The target was a plasmid stabilization system protein from Eubacteriales, possibly just one domain of it: MYQVDISPSANHILNMYTDFCVRDNGMECALRLLDSYDEKISFLEMQPKIGCSRLKYIPDKYRVLNFWPHLWFVFQIYEDSQVVKIEYIIDDRQNYGPFLR

The starting binder was an antibody Fv, with each chain numbered sequentially: VH: EVKLHQSGAELVNPGASVKISCKAPGYNSASNFMEWVKQRPGHGLEWIGEINLYSDKTNYNEKFKDKATFTADTSSNTAYMQLSSLTSDDSAVYYCAKDNFAYWGQGTTVTVSS VL: DIELTQSPSSMYASLGERVTITCKASQDISDDLNWFQQKPGKSPKTLIYHADSLMDGVPSRFSGSGSGQDYSLIISSLEFEDMGIYYCLQLYDTPYTFGGGTKLELK

In silico complex, binder last:
């Protein structure tokens, strides 16, 4: 079972999209977003390699997992320490290529 | 245990269209993409493309972009593939798969009569 | 497109024998390779994902190894229910592509 750590940067993005949900679609949207987030965190704790997808503009050292429409975890798996580190959360409607190096 | 359920076998005339469904159960899934695969004797397996069940974003194998059209119903966790302008070359077993091909549907046999 | 070449195309093996099936990619695919089994008239069943990770419920006699362009599926001690066709699949880049298959028959 892996420990899942979320970076401060990724956590900030999560909070920002939670706020967008409340503003634009109400509290129920935010609760569903957080439920989906929690489900995918649980998946990374158990089977992080099965969710090892790629996006073409993401460097090969990262894997991605879609947890909400257009929102992806960008993460690495550290087998020696049994840690999954979520480095970023990205929105696939935006251009992140210049910033993910 | 994840079981993807596909719609039943189809016998159709040349030039017609068919629409195949694939329903995923509600479970904690690794990926929101549904994959579609064609299998024919002598031609192996071919990836047709994929659709994201949450965003409806599609990626098609260029070979199939004029043959297949993907749609999804996010509320029912169901993906659809429509095959158009059917010919005998479209007679095959079609599979859906999910979570980076970890789980496969039971297959849908399409037979295009001559 | 990334080509996957499986070897052998078919083989016979005895119960209890160690079986090795290989898959060579036309380029480095960074362990983005699955192995699946298909029995006649049945749907595929994934055995191995990410080159060496075993699916839940798959017997421990199955294992995967390899990296880069060269990958192997190993059955440590063949059992009767292991007969069928084995395929590799790369998930590194679209279009996703399949190996030609290896038919495994009991001697």
């Amino acid at each position: 079972m892996y420990q899942v750590d979320i970076s401060p940067s990724a956590n900030h993005i999560l909070n920002m999209y939670t706020d967008f949900c409340v503003r634009d679609n109400g509290m129920e949207c935010a609760l569903r977003l957080l439920d989906s987030y929690d489900e995918k965190i649980s998946f990374l704790e158990m089977q992080p390699k099965i969710g090892c997808s790629r996006l073409k503009y993401i460097p090969d050292k990262y894997r991605v997992l879609n947890f909400w429409p257009h929102l992806w975890f960008v993460f690495q798996i550290y087998e020696d320490s049994q840690v999954v580190k979520i480095e970023y959360i990205i929105d696939d409607r935006q251009n992140y290529g210049p910033f993910l190096r | 245990e994840v079981k993807l359920h596909q719609s039943g076998a189809e016998l159709v005339n040349p030039g017609a269209s068919v629409k195949i469904s694939c329903k995923a159960p509600g479970y904690n899934s690794a990926s929101n993409f549904m994959e579609w695969v064609k299998q024919r004797p002598g031609h192996g397996l071919e990836w047709i493309g994929e659709i994201n069940l949450y965003s409806d974003k599609t990626n098609y194998n260029e070979k199939f972009k004029d043959k297949a059209t993907f749609t999804a119903d996010t509320s029912s966790n169901t993906a659809y593939m429509q095959l158009s302008s059917l010919t005998s070359d479209d007679s095959a077993v079609y599979y859906c798969a999910k979570d980076n091909f970890a789980y496969w549907g039971q297959g849908t046999t399409v037979t295009v009569s001559s | 497109d990334i080509e996957l070449t499986q070897s052998p195309s078919s083989m016979y093996a005895s119960l209890g024998e160690r079986v090795t099936i290989t898959c060579k990619a036309s380029q480095d695919i960074s362990d983005d390779l699955n192995w699946f089994q298909q029995k006649p008239g049945k749907s595929p069943k994934t055995l191995i994902y990410h080159a060496d990770s075993l699916m839940d419920g798959v017997p421990s006699r199955f294992s995967g190894s390899g990296s880069g362009q060269d990958y192997s599926l190993i059955i440590s001690s063949l059992e009767f229910e292991d007969m069928g066709i084995y395929y590799c699949l790369q998930l590194y880049d679209t279009p996703y592509t399949f190996g030609g298959g290896t038919k495994l028959e009991l001697k």

The site took in helical residues from Ser36 to Ile50, a loop containing Ser53, Arg54 and Asp60, and strands and loops from Arg63 to Trp72. Antibody residues are labelled heavy or light here, and all others belong to the target. Every structure was predicted, and every effect on binding was inferred from those models rather than measured.

The first candidate combined heavy A30T with light L91M. Heavy Ala30 lay against target Phe43 and Ile50, while light Leu91 had no consistent contact. The result was a large predicted loss, and the Fv could not be placed with confidence. Threonine may have crowded the hydrophobic patch, but either change could have been responsible.

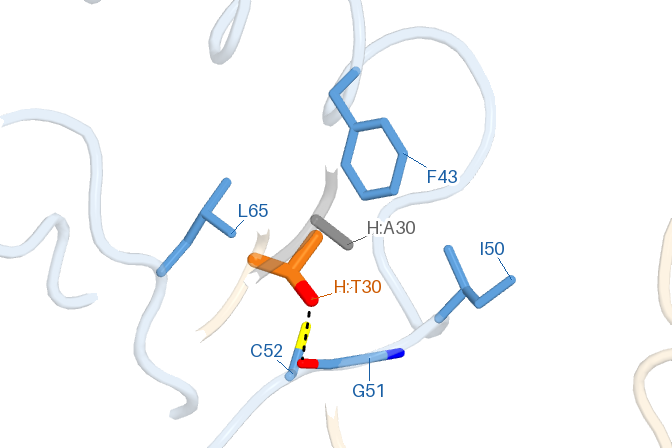
Heavy A30T near target Phe43, Ile50 and Leu65, with the old side chain gray, the new one orange and target residues blue. Dashes in these pictures mark polar contacts in a single prediction; only those that persist from model to model count as bonds in the text.

Next came heavy N28S with light S30N. Heavy Asn28 rested on target Glu39 and hydrogen-bonded to its backbone, and the backbone of light Ser30 bonded to Arg63. Predicted affinity rose, and this became the parent sequence. Heavy Ser28 kept only the packing, while light Asn30 lay against Asp60 and bonded to its backbone. Heavy Tyr54 gained hydrogen bonds to Ser36 and Lys40. Target Arg54 lost its contacts with light Asp32 and light Tyr92 but bonded to heavy Asn100. The Fv seemed to have settled differently, though neither change could be credited alone.

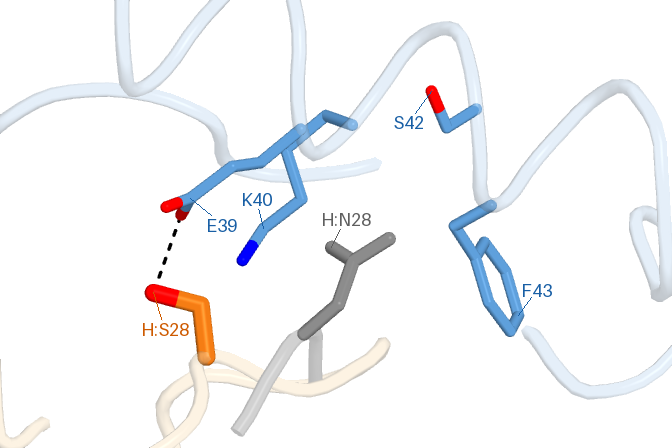
Heavy N28S beside target Glu39, Lys40 and Phe43.

Light H50K replaced a histidine that packed against target Lys49 and hydrogen-bonded to Arg63. The calculation strongly disfavored it and gave no reliable binding mode. A full positive charge between those basic side chains would plausibly be repelled, whereas histidine can stay neutral and accept a hydrogen bond.

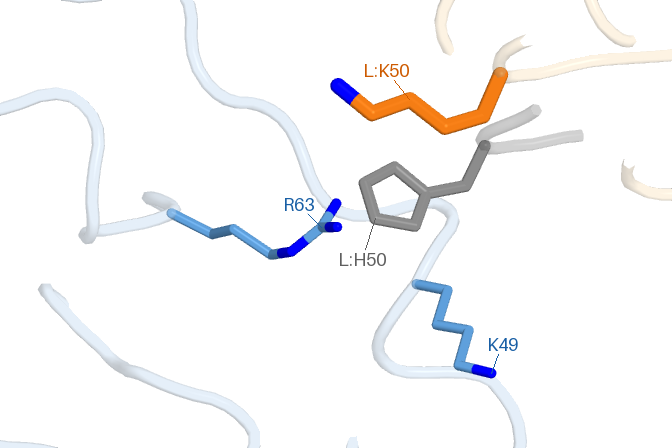
Light H50K with target Lys49 and Arg63.

Light D32N and light Y49Q were tried together. Light Asp32 made a salt bridge with target Arg63 and a hydrogen bond to Ser53, and light Tyr49, a framework residue, covered Lys49 and Ile50. The pair underperformed badly in silico, leaving the docking uncertain. Losing either the charge or the broad aromatic face might have been enough.

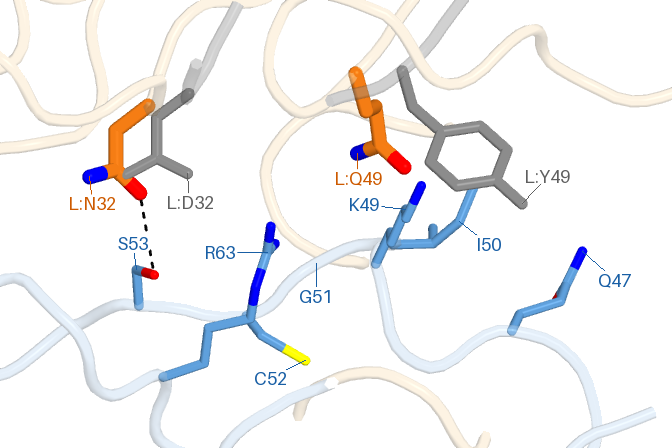
Light D32N and Y49Q near target Lys49, Ile50, Ser53 and Arg63.

Heavy K57D reversed the charge of a CDR-H2 residue with no persistent target contact. It brought a predicted gain and was carried into the parent sequence. The contacts did not explain why: heavy Asp57 sat near the like charge of target Asp92, and light Asn30 lost its packing on Asp60.

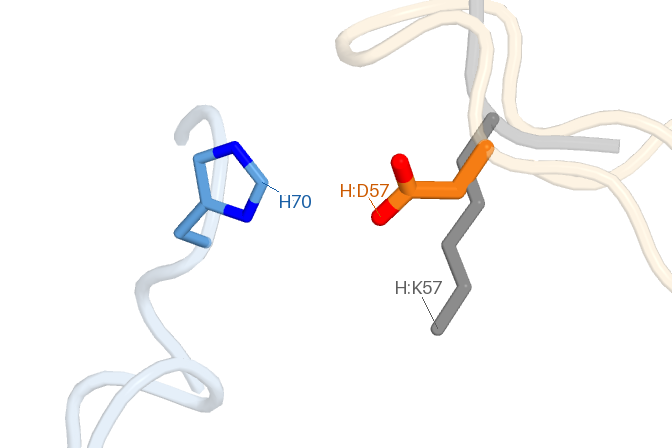
Heavy K57D near target His70.

Light L91Y put an aromatic ring in place of a leucine that only grazed target Ser53. The modelled interface deteriorated. The tyrosine merely brushed Cys52, although light His50 regained a bond to Arg63 that the parent sequence now lacked. The added bulk apparently found little to pack against.

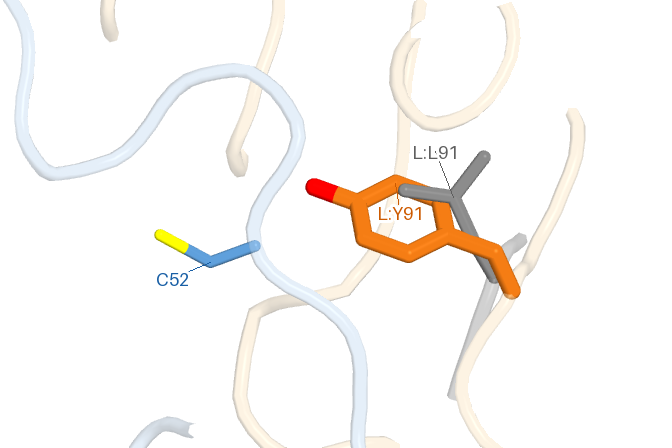
Light L91Y beside target Cys52.

In CDR-H3, heavy D99F replaced an aspartate in marginal contact with target Ile50. Predicted affinity fell. The phenylalanine reached Phe43, and heavy Asn32 and light His50 gained contacts, but heavy Ala30 left Ile50, and both heavy Glu35 and heavy Asn100 lost hold of Arg54. The aspartate may have helped organize the loop or suited the nearby positive charge.

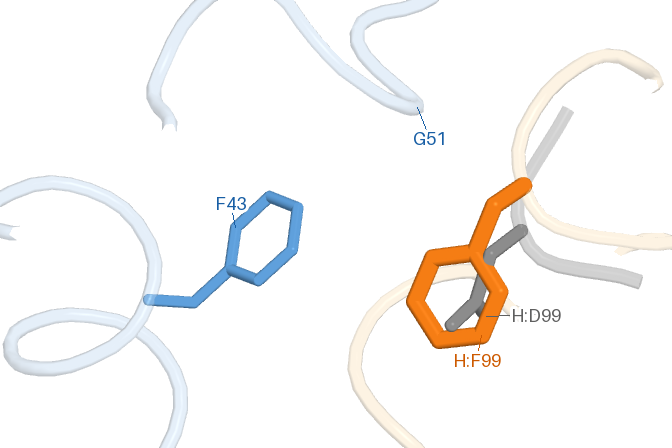
Heavy D99F with target Phe43 and Gly51.

Heavy A30D changed the alanine lying against target Phe43 and Ile50, this time on its own. The calculation disfavored it. The aspartate kept both contacts and added a hydrogen bond to the Gly51 backbone, which probably did not repay the cost of stripping water from a carboxylate. Like the earlier threonine, it was larger and more polar than alanine.

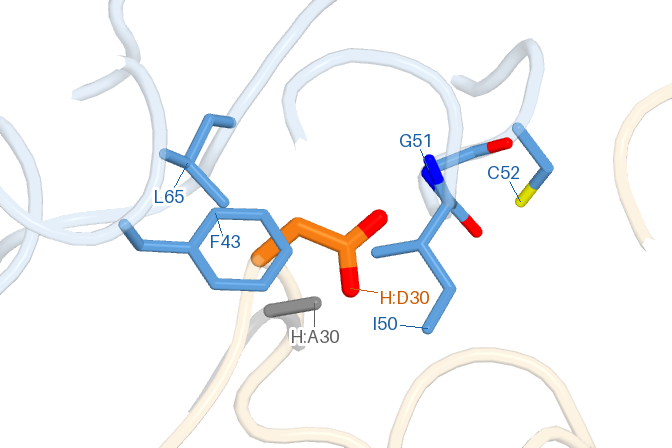
Heavy A30D among target Phe43, Ile50, Gly51 and Leu65.

Light S53Y enlarged a CDR-L2 serine that just reached target Lys49. This candidate underperformed the parent sequence in silico. The tyrosine packed on Lys49 and hydrogen-bonded to Glu79, so the contacts offered no clear reason for the loss.

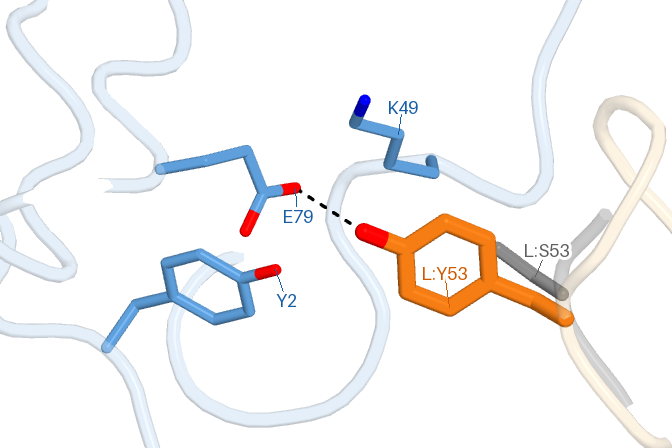
Light S53Y near target Tyr2, Lys49 and Glu79.

Heavy Y27K swapped out a tyrosine that skimmed target Glu39. Predicted affinity was essentially unchanged, and the parent sequence was kept. The lysine formed no lasting contact despite the nearby acid, and heavy Tyr54 lost its bond to Ser36. Neither residue at this position seemed to contribute much.

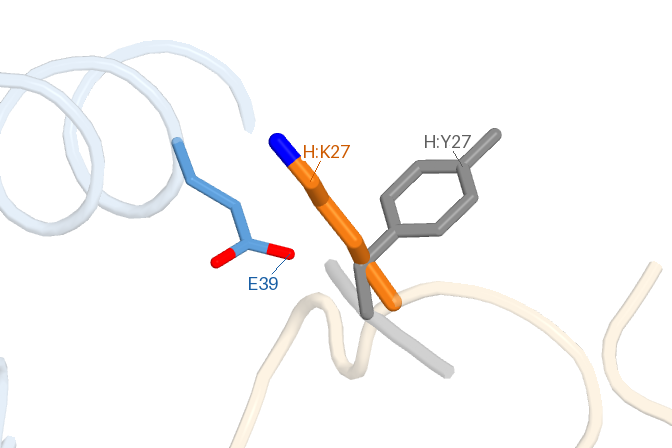
Heavy Y27K beside target Glu39.

Heavy Y54M replaced a tyrosine that hydrogen-bonded to target Ser36 and lay across Phe67, Trp68 and Pro69. The modelled interface improved, making this the new parent sequence. Methionine kept only the packing on Trp68 and Pro69, and heavy Ala30 slipped off Ile50, but heavy Ser55 now met Pro69 and light His50 bonded to Arg63. A flexible nonpolar side chain may have let CDR-H2 sit more comfortably against those rings.

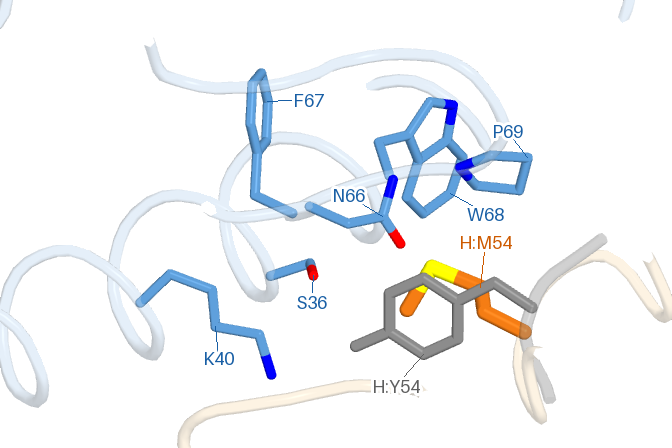
Heavy Y54M with target Ser36, Phe67, Trp68 and Pro69.

Heavy E35Y changed a glutamate that formed a salt bridge with target Arg54. A predicted loss followed. The tyrosine made only glancing contact with Ser53, and new packing of light Met55 on Ile50 evidently did not compensate. The likely cost was the loss of a countercharge for the arginine.

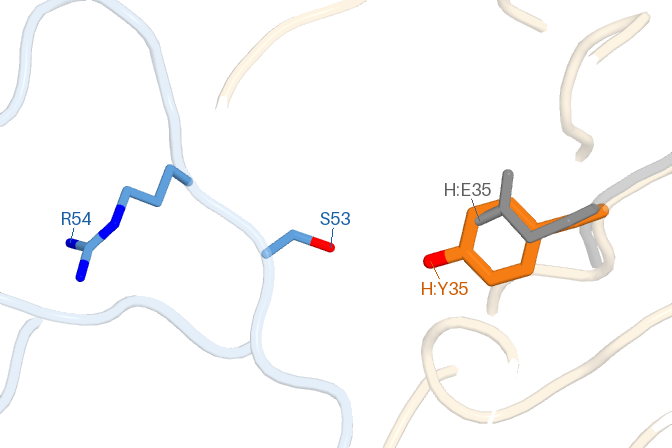
Heavy E35Y near target Ser53 and Arg54.

Heavy N52Y replaced an asparagine hydrogen-bonded to target Asn66. Predicted affinity fell sharply. The tyrosine still bonded to Asn66, packed against it and against Trp68 and Pro69, and reached the Trp68 backbone. Contacts also appeared elsewhere, but heavy Asn32 lost its bonds to the side chain and backbone of Asn66. A compact amide probably fitted this polar network in a way the ring could not.

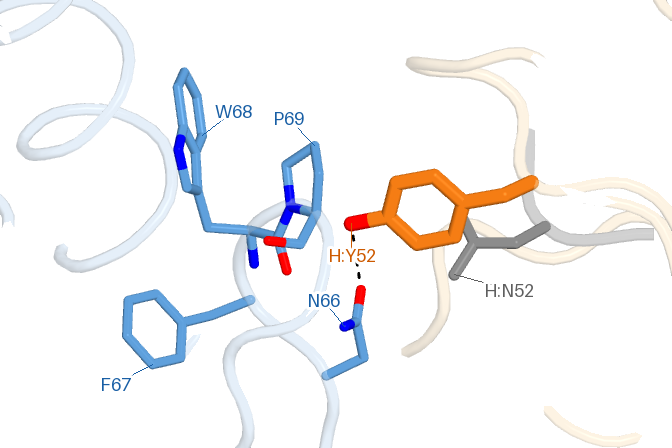
Heavy N52Y alongside target Asn66, Trp68 and Pro69.

Another candidate paired heavy F33D with light Y49H. Heavy Phe33 packed against target Arg54 and Trp72, and light Tyr49 against Lys49 and Ile50. The modelled interface deteriorated severely. Heavy Asp33 gained a salt bridge to Arg54 but lost Trp72, while light His49 kept the tyrosine's partners. Heavy Ala30 returned to Ile50, heavy Ser55 left Pro69, and light Asp32 lost its salt bridge to Arg63. Lost aromatic packing was a plausible cause, but the two changes could not be separated.

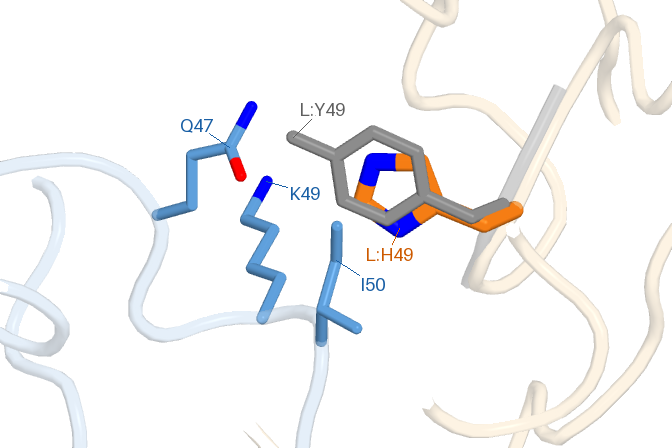
Light Y49H with target Gln47, Lys49 and Ile50.

Heavy D99P returned to the aspartate at the edge of target Ile50. It was disfavored by the calculation. Proline touched Ile50 just as lightly and the other contacts held, which hinted at an effect on loop conformation or charge.

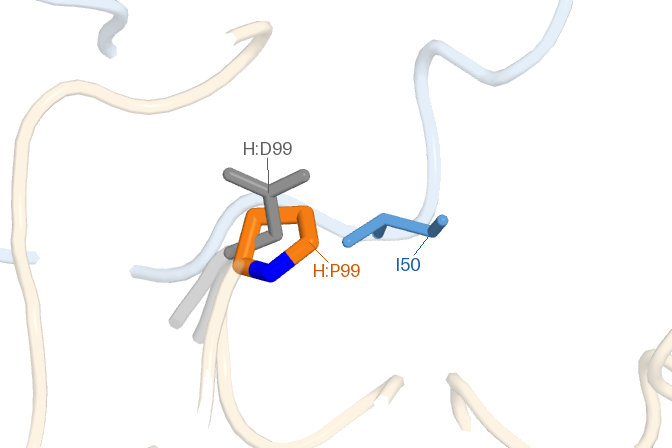
Heavy D99P near target Ile50.

Heavy D99W put tryptophan in place of the same aspartate, with its faint Ile50 contact. This gave a predicted loss. The large ring gained no real packing, and light His50 lost its bond to target Arg63. With three quite different replacements all underperforming, the common factor appeared to be removal of the aspartate itself.

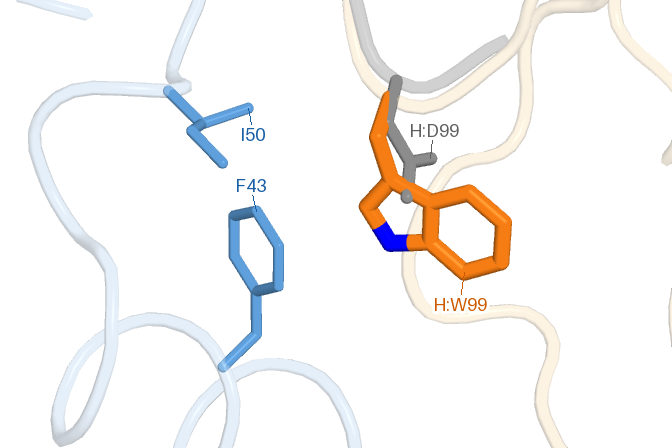
Heavy D99W with target Phe43 and Ile50.

Light Y92Q replaced a tyrosine that both packed against and hydrogen-bonded to target Asp60. Predicted affinity dropped. Glutamine only brushed Ser53 and Asp60, and light Asn30 lost its bond to the Asp60 backbone. The rigid ring had probably helped keep both light-chain loops against this part of the target.

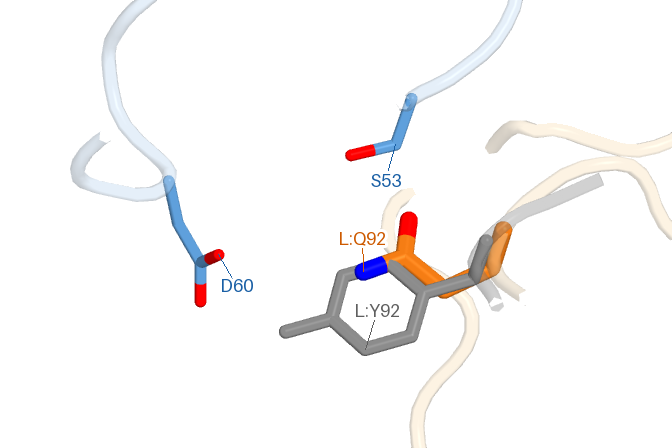
Light Y92Q near target Ser53 and Asp60.

Heavy N52L exchanged the asparagine bonded to target Asn66 for a nonpolar residue of similar size. The predicted loss was large. Leucine packed on Asn66 but could not hydrogen-bond to it, and heavy Ser55 left Pro69, although heavy Asn100 gained packing on Ile50. Taken with the tyrosine result, this suggested that the position needed both small size and polarity.

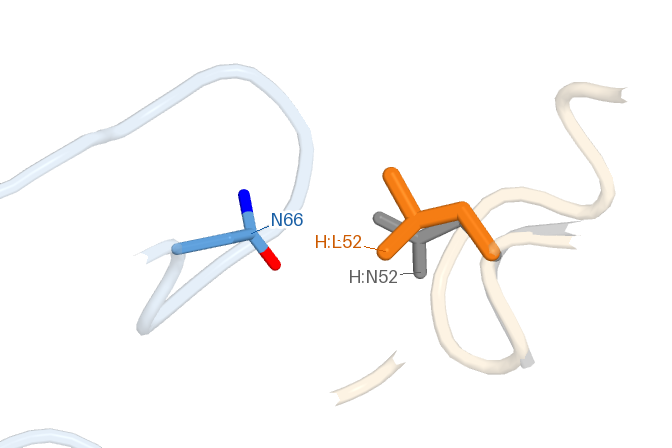
Heavy N52L beside target Asn66.

The best design overall carried heavy N28S, Y54M and K57D with light S30N. It far outperformed the starting Fv in silico, though its predicted interface was only moderately confident.

Its sequence was: VH: EVKLHQSGAELVNPGASVKISCKAPGYSSASNFMEWVKQRPGHGLEWIGEINLMSDDTNYNEKFKDKATFTADTSSNTAYMQLSSLTSDDSAVYYCAKDNFAYWGQGTTVTVSS VL: DIELTQSPSSMYASLGERVTITCKASQDINDDLNWFQQKPGKSPKTLIYHADSLMDGVPSRFSGSGSGQDYSLIISSLEFEDMGIYYCLQLYDTPYTFGGGTKLELK

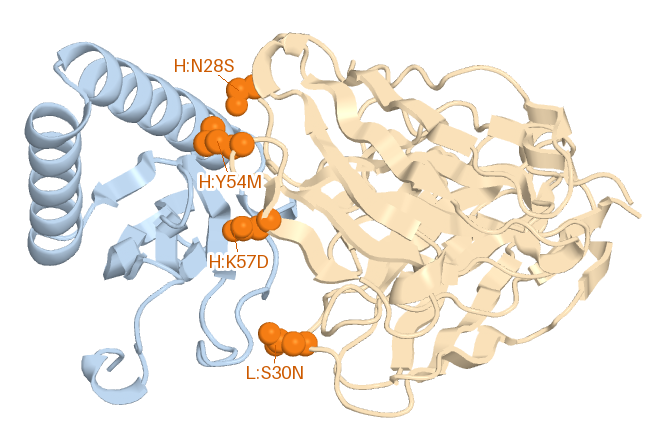
The final complex, with the target pale blue, the binder pale orange and side chains that differ from the start as orange spheres.

Against this target, the predictions favored acidic or neutral polar partners for the arginines. Arg54 was held by heavy Glu35, heavy Glu50 and heavy Asn100, and Arg63 by light Asp32 and light His50, where lysine was strongly disfavored. Target Asn66 was best met by the compact amides of heavy Asn32 and heavy Asn52, and Asp60 by light Tyr92 alongside light Asn30. The nonpolar surfaces suited a small residue at heavy 30 against Phe43 and a flexible methionine at heavy 54 against Trp68 and Pro69. Heavy Phe33 on Trp72 and light Tyr49 on Lys49 and Ile50 also looked worth keeping, though they were changed only in pairs.

The calculations further favored aspartate at heavy 57 and heavy 99, for reasons the contacts left unclear. They argued against burying a charge at heavy 30, removing the acid at heavy 35, or adding aromatic bulk at heavy 52, heavy 99, light 53 or light 91. Extra contacts did not reliably raise predicted affinity, least of all when they came at the expense of the polar networks around target Arg54 and Asn66.